Minibinder edits against a Leptospira DUF4325 domain-containing protein

The surface covered by this minibinder comprised a strand of the target, a Leptospira DUF4325 domain-containing protein, and the helices beside it. All structures and outcomes here were computed by comparing predicted complexes, and none was measured.

Target sequence: MNETVRLSFSGTDLSSRTYGQEQRLILEKLLQNGDKVTIDLRNIESISHSFADELFAVLYSKVGEKTFSEKINFIVKSEDLVQVISDSIRYRCNLQSV

Starting binder: DILYYLKFLPLPEGKKPDEKANFIFDIELESRGKLELPATNATRKEFLKAIEKYLKEKGLKFKFLSENAIVIYEEEEQ

Predicted structure:
């Protein structure tokens, strides 16, 4: 399993929690198959915290940091998006660990 | 134009900081291609230092956002 799957998204603004849930299920299946995934956000201008939580933070908590760190990488065109993704994961992980 | 490559890094789950494990840093850049750095039987600290040395040797700009996240910067030509 050394193939990398590139995942990209519709539109320039990602804000739908339902869309985030749907895309998370796709990611979960890819990871179950042993695939590496590149999350391509080059065309994305904004991501809501609810979308980032549902797609990335929930995934992180479900698959664990080892799988997430080994199998997933992100491509973005702004530092704001880097921060949103990182913050959403940190916030959920902190809430769950109390 | 600058591309930002965000990669999360593993933390030792329930292990001591000096505990050894096997790690891999693996990312594909648009213009530089695939970067791969395995670290066998290493502490997490040794792994992070190896990543830093590796990226510096490649002449890449990078920044650690935290203990478990790194960003690599790559300028797009054109």
């Amino acid at each position: 399993m050394n193939e990398t799957v590139r995942l990209s998204f519709s539109g320039t603004d990602l804000s739908s929690r339902t869309y985030g849930q749907e895309q998370r299920l796709i990611l979960e299946k890819l990871l179950q198959n042993g695939d590496k995934v590149t999350i391509d956000l080059r065309n994305i201008e904004s991501i809501s915290h609810s979308f980032a939580d549902e797609l990335f933070a929930v995934l992180y908590s479900k698959v664990g940091e080892k799988t997430f760190s080994e199998k997933i990488n992100f491509i973005v065109k702004s530092e704001d998006l880097v921060q949103v993704i990182s913050d959403s994961i940190r916030y959920r992980c902190n809430l769950q660990s109390v | 134009d600058i591309l930002y490559y965000l990669k999360f890094l593993p933390l030792p789950e329930g292990k001591k900081p000096d505990e050894k494990a096997n790690f891999i840093f693996d990312i594909e850049l648009e213009s530089r291609g695939k970067l791969e750095l395995p670290a066998t039987n290493a502490t997490r600290k040794e792994f992070l230092k190896a990543i830093e040395k590796y990226l510096k040797e490649k002449g890449l700009k990078f920044k650690f956002l935290s203990e478990n996240a790194i960003v690599i910067y790559e300028e797009e030509e054109q």

The binder's first strand paired with the target's Phe74 and Val76 through backbone hydrogen bonds. Each trial edited the best design so far and was compared with it. Edited positions are always the binder's, and the partners they touched are the target's.

Trial 1 changed lysine 7 to phenylalanine, leucine 11 to proline and glutamate 13 to phenylalanine. Lys7, on the first strand, had hydrogen-bonded to the backbone of Ser69 and Ile72. In the following loop, Leu11 had made a backbone hydrogen bond to Glu65, while Glu13 had no lasting partner. The binder was predicted to hold on more loosely. Those bonds disappeared, probably because phenylalanine lacks lysine's amino group and proline has no backbone NH.

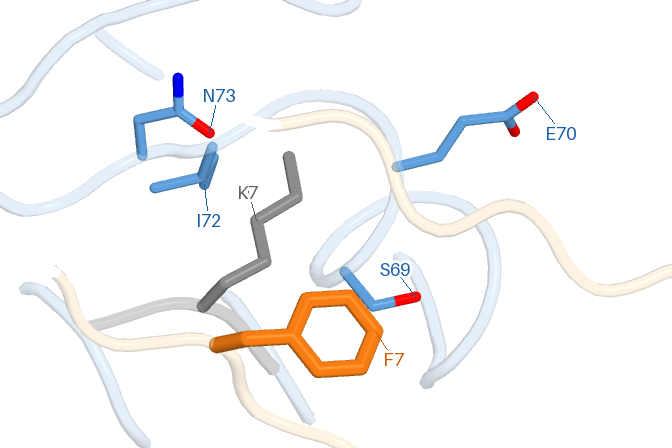
Lysine 7 to phenylalanine near the target's Ser69 and Ile72, with the old side chain gray, the new one orange and target residues blue. These views use one predicted model apiece and draw its polar contacts as dashes; the text goes by what most predictions agree on, which may be fewer bonds.

Trial 2 changed leucine 3 to glycine, tyrosine 4 to tryptophan and leucine 6 to glutamate, all on the first strand. These had rested against Ile75, the Val76 to Glu79 stretch, and Phe74, Val82 and Ile85, respectively. The computed effect on binding was strongly unfavorable. No reliable pose emerged, perhaps because flexible glycine and a charge among hydrophobic neighbours unsettled the pairing.

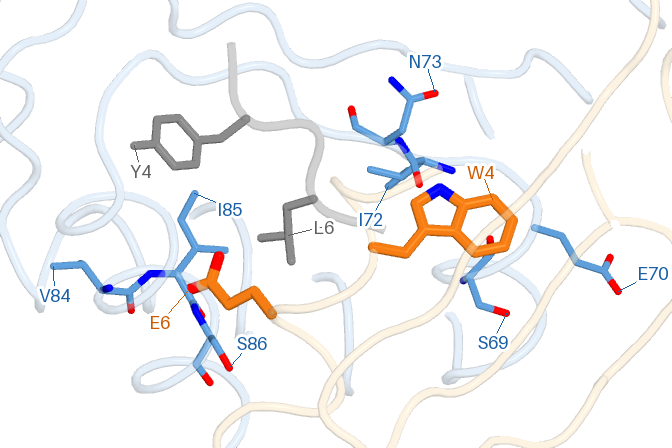
Tyrosine 4 to tryptophan and leucine 6 to glutamate, overlaid on the earlier pose, with the target's Asn73 and Ile85.

Trial 3 changed lysine 7 to glutamate, glutamate 13 to aspartate and leucine 65 to alanine. Lys7 had supplied its hydrogen bonds, Glu13 had been free, and Leu65, on the fourth strand, had touched Val82. One would expect this variant to bind far more weakly. Its placement was uncertain, but a carboxylate cannot donate to backbone carbonyls, and alanine offers little packing.

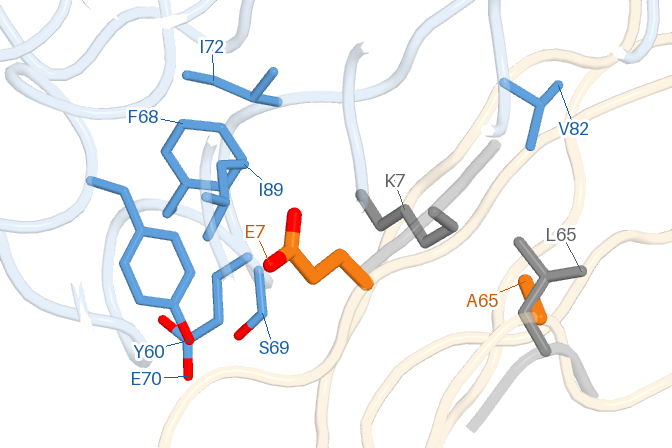
Lysine 7 to glutamate and leucine 65 to alanine, overlaid on the earlier pose, with the target's Ser69, Ile72 and Val82.

Trial 4 changed tyrosine 4 to phenylalanine, leucine 6 to glutamate, isoleucine 24 to serine and glutamate 30 to proline. Tyr4 and Leu6 had anchored the pairing, Ile24 on the second strand had touched Glu70, and loop residue Glu30 had formed salt bridges with Arg6 and Arg42. The modelled binder held on more loosely. Phe4 kept tyrosine's contacts, but Glu6 lost Ile85, Ser24 only grazed Glu70 and Pro30 made no bridges. The pairing survived, so side-chain losses were the likely cost.

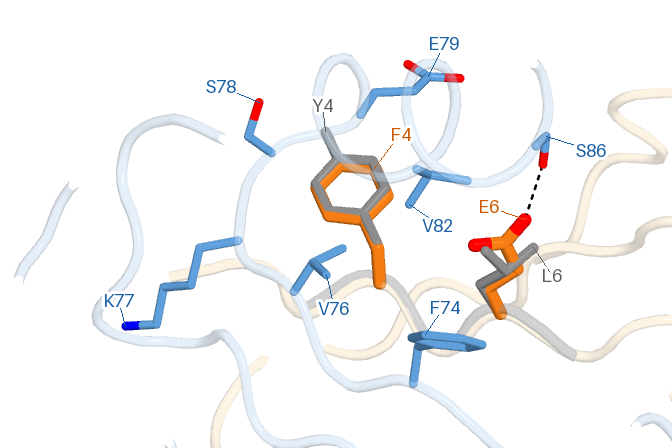
Tyrosine 4 to phenylalanine and leucine 6 to glutamate beside the target's Phe74, Val76 and Val82.

Trial 5 changed lysine 7 to leucine, leucine 9 to asparagine and glutamate 30 to tyrosine. Lys7 and Glu30 had made their polar links, while loop residue Leu9 had brushed Glu65 and Ser69. The predicted effect was very unfavorable. The model could not settle on a pose, plausibly because two charged anchors were removed together.

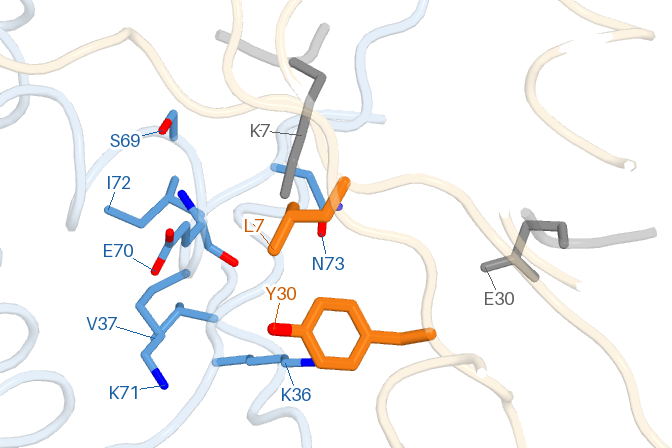
Lysine 7 to leucine and glutamate 30 to tyrosine, overlaid on the earlier pose, with the target's Lys36, Ser69 and Ile72.

Trial 6 changed isoleucine 2 to glutamate, phenylalanine 8 to tyrosine, proline 10 to isoleucine and glutamate 30 to aspartate. Ile2 had grazed Val76 and Lys77, Pro10 had touched Ser69, and Glu30 had bridged the arginines. Phe8, on the first strand, had nestled among Phe68, Phe74, Ile85 and Ile89. Much weaker binding would be expected. No pose was dependable, though a hydroxyl may fit that hydrophobic pocket poorly, and aspartate has less reach than glutamate.

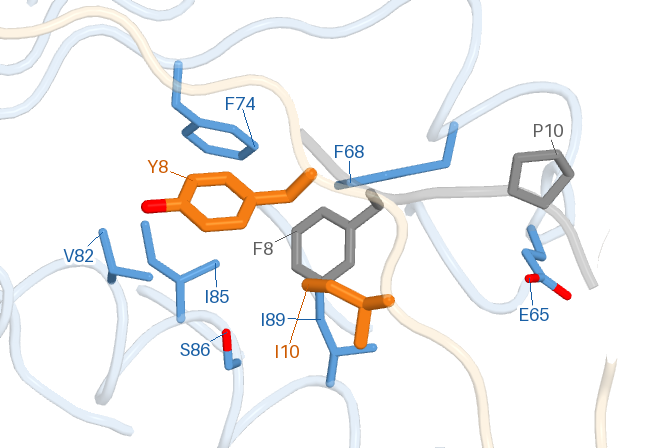
Phenylalanine 8 to tyrosine and proline 10 to isoleucine, with the target's Phe68, Phe74, Ile85 and Ile89.

Trial 7 changed tyrosine 5 to tryptophan, phenylalanine 8 to valine and glutamate 30 to tryptophan. Tyr5 had lain against Ile75, Phe8 had occupied the pocket and Glu30 had engaged the arginines. The predicted grip was far looser. The docking was uncertain, but valine would probably underfill the pocket, and tryptophan cannot form salt bridges.

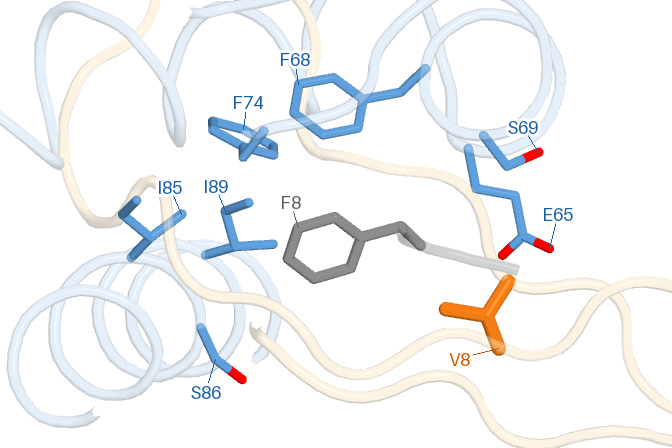
Phenylalanine 8 to valine, overlaid on the earlier pose, among the target's Phe68, Phe74 and Ile89.

Trial 8 changed leucine 9 to glutamate, proline 10 to asparagine and leucine 11 to serine, in the loop that had lain along Glu65 and Ser69. The computed effect was unfavorable. Asn10 gained a backbone hydrogen bond to Ser69 and Ser11 bonded to Glu65, while Glu9 only skimmed Ser69. These contacts did not explain the decline, although losing proline may have loosened the loop.

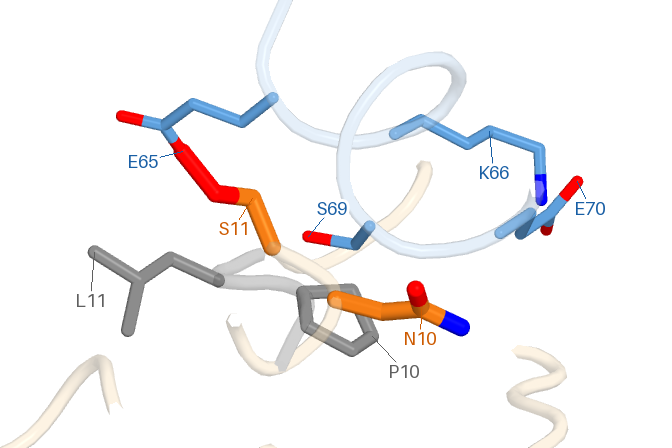
Proline 10 to asparagine and leucine 11 to serine near the target's Glu65 and Ser69.

Trial 9 changed isoleucine 2 to arginine, phenylalanine 8 to tyrosine and leucine 9 to alanine. Ile2 and Leu9 had touched the target only lightly, unlike Phe8 in its pocket. One would expect far weaker binding. There was no trustworthy pose, and suspicion fell on the pocket hydroxyl shared with trial 6, though it was never tested alone.

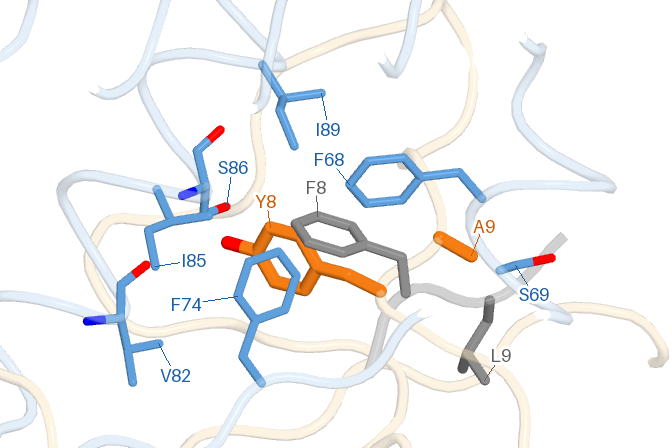
Phenylalanine 8 to tyrosine and leucine 9 to alanine, overlaid on the earlier pose, with the target's Phe68, Ser69 and Phe74.

Trial 10 changed aspartate 1 to serine, isoleucine 24 to leucine, glutamate 36 to valine and leucine 65 to phenylalanine. Asp1 had brushed Lys77, Ile24 had touched Glu70, Leu65 had met Val82, and the binder's Glu36 had no steady partner. The binder was predicted to hold on more tightly, and all four edits were carried forward. Leu24 stayed on Glu70, and Phe65 reached Gln83 as well as Val82, although the binder's Leu3 and Glu76 let go of Lys77. The ring's wider coverage of the helix may have helped, but its contribution was not isolated.

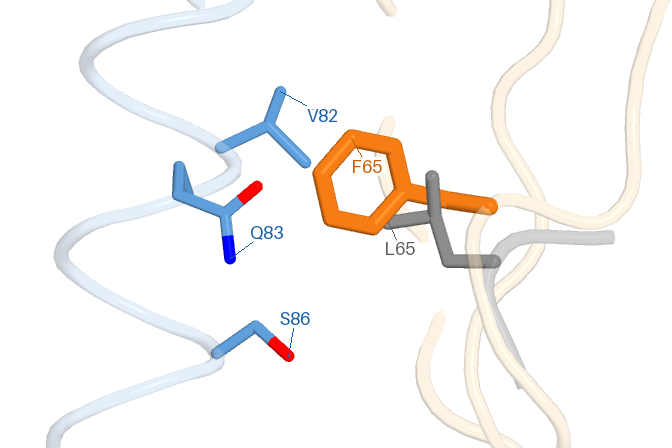
Leucine 65 to phenylalanine beside the target's Val82, Gln83 and Ser86.

Trial 11 changed tyrosine 4 to lysine, glutamate 30 to aspartate and lysine 63 to glutamate. Tyr4 had covered Val76 to Glu79, Glu30 had bridged the arginines, and fourth-strand Lys63 had formed a salt bridge with Glu79. The predicted effect was sharply unfavorable. No clear pose resulted, possibly because the new charges would face like ones at the target's Lys77 and Glu79.

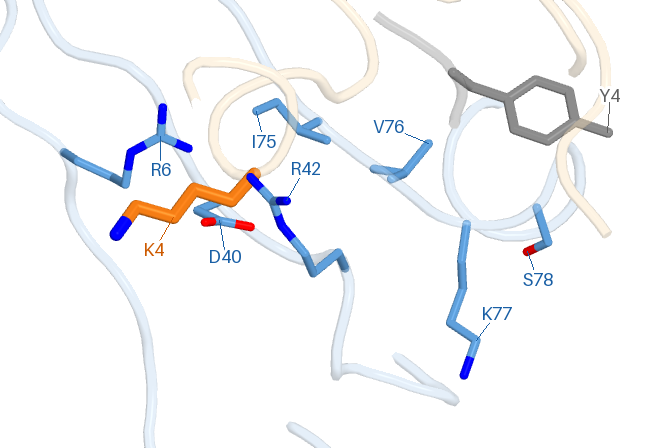
Tyrosine 4 to lysine, overlaid on the earlier pose, near the target's Arg42, Val76 and Lys77.

Trial 12 changed tyrosine 5 to glutamate, isoleucine 27 to valine, glutamate 28 to isoleucine and serine 66 to arginine. Tyr5 had touched Ile75 and Ile27 had touched Asn73, while Glu28 had been free and Ser66 had grazed Ser86 and Arg90. Much weaker binding would be expected. Glu5 and Val27 kept their partners and Ile28 met Thr4, but Arg66 pressed against Arg90 and the binder's Leu6 lost Ile85. Charge repulsion was a likely contributor.

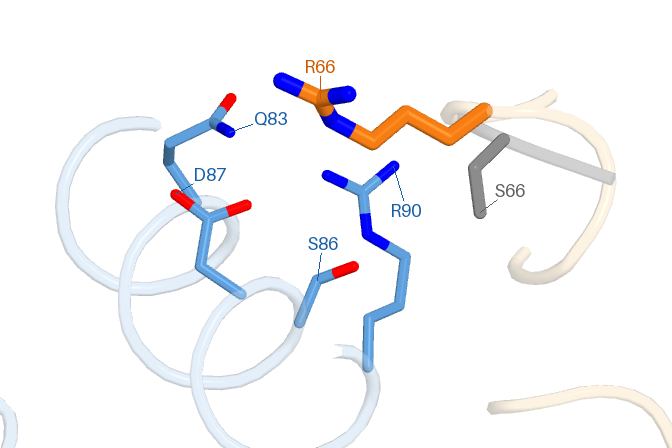
Serine 66 to arginine near the target's Ser86, Asp87 and Arg90.

Trial 13 changed tyrosine 4 to glutamate, leucine 11 to arginine and lysine 34 to alanine. Tyr4 had paired with Val76, Leu11 had bonded to Glu65, and third-strand Lys34 had sat near the like-charged Lys36. The modelled hold was far looser. No pose was reliable, but with trial 11 this suggested that neither charge substituted for a ring at position 4.

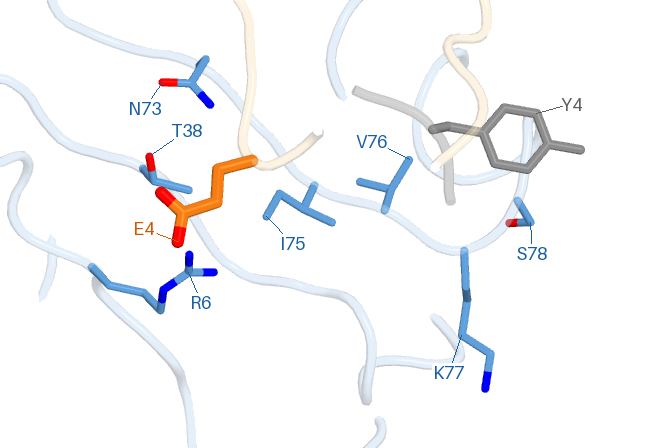
Tyrosine 4 to glutamate, overlaid on the earlier pose, near the target's Ile75, Val76 and Lys77.

Trial 14 changed leucine 3 to isoleucine, lysine 7 to phenylalanine and leucine 24 to serine. Leu3 had touched Ile75, Leu24 had touched Glu70, and Lys7 had bonded to the backbone of Ser69, Glu70 and Ile72. The computed effect was unfavorable. Ile3 and the binder's Glu76 picked up Arg42, but Phe7 merely leaned on Asn73 and Ser24 lost Glu70. The missing hydrogen bonds and packing probably outweighed the gains.

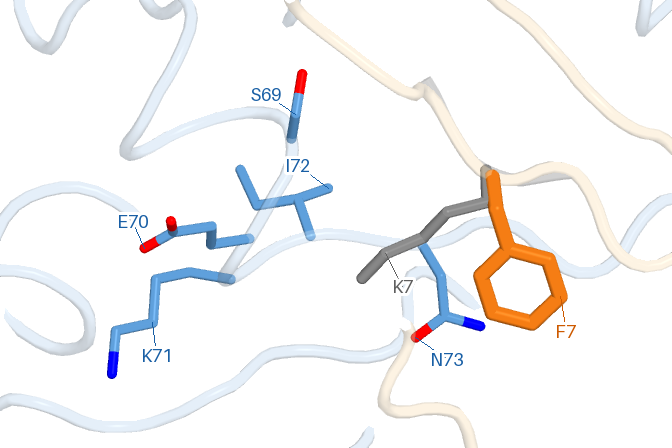
Lysine 7 to phenylalanine beside the target's Ser69, Glu70, Ile72 and Asn73.

Trial 15 changed leucine 11 to asparagine, asparagine 22 to aspartate and glutamate 28 to glutamine. Leu11 and second-strand Asn22 had made backbone hydrogen bonds to Glu65 and Lys66, respectively, and Glu28 had no lasting contact. One would expect tighter binding, and all three edits were kept. Both bonds persisted, Gln28 brushed Asn73, and the binder's Lys15 gained a salt bridge with Glu65. That bridge may have helped, as may the new negative charge near Lys66.

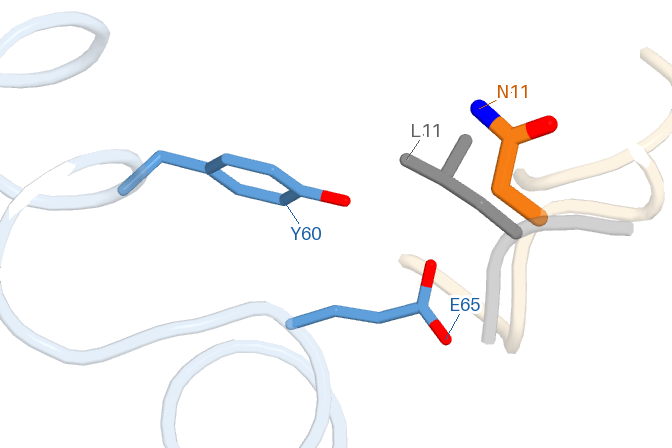
Leucine 11 to asparagine near the target's Tyr60 and Glu65.

Trial 16 changed isoleucine 2 to leucine, leucine 6 to alanine and glutamate 30 to tyrosine. Ile2 had skimmed Lys77, Leu6 had sat against Phe74, Val82 and Ile85, and Glu30 had bridged the arginines. The binder was predicted to hold on far more loosely. Its position was unresolved, plausibly because hydrophobic packing and salt bridges were sacrificed together.

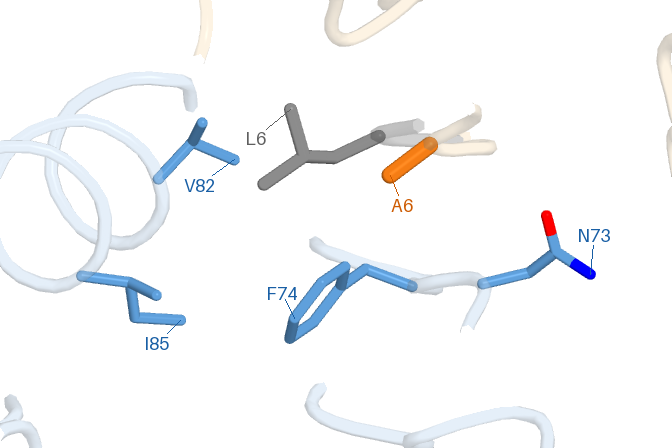
Leucine 6 to alanine beside the target's Phe74, Val82 and Ile85.

The best design overall came from trial 15 and included the edits of trial 10. It was predicted to bind far better than the start, with a confidently modelled interface.

Final binder: SILYYLKFLPNPEGKKPDEKADFLFDIQLESRGKLVLPATNATRKEFLKAIEKYLKEKGLKFKFFSENAIVIYEEEEQ

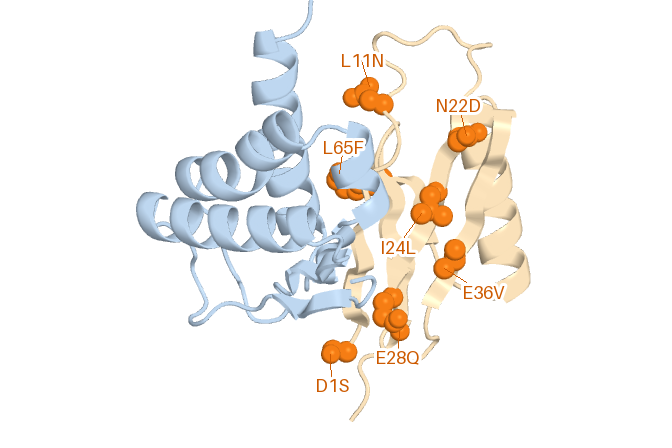
The final complex, with the target pale blue, the binder pale orange and side chains that differ from the start as orange spheres.

Although every edit was tested in combination, the predictions favored a binder strand paired with the target's Phe74 and Val76. On it they favored an aromatic ring at position 4, leucine at 6, lysine at 7 to donate hydrogen bonds to the target backbone, and phenylalanine at 8 for the hydrophobic pocket. Around that strand they favored leucine at 24, a large hydrophobic side chain at 65, glutamate at 30 facing the target's Arg6 and Arg42, and lysines at 15 and 63 facing its Glu65 and Glu79. They disfavored charges at 4 and 6, smaller side chains at 6 and 8, a hydroxyl at 8, replacing the binder's Lys7 or Glu30, and positive charge beside the target's Arg90.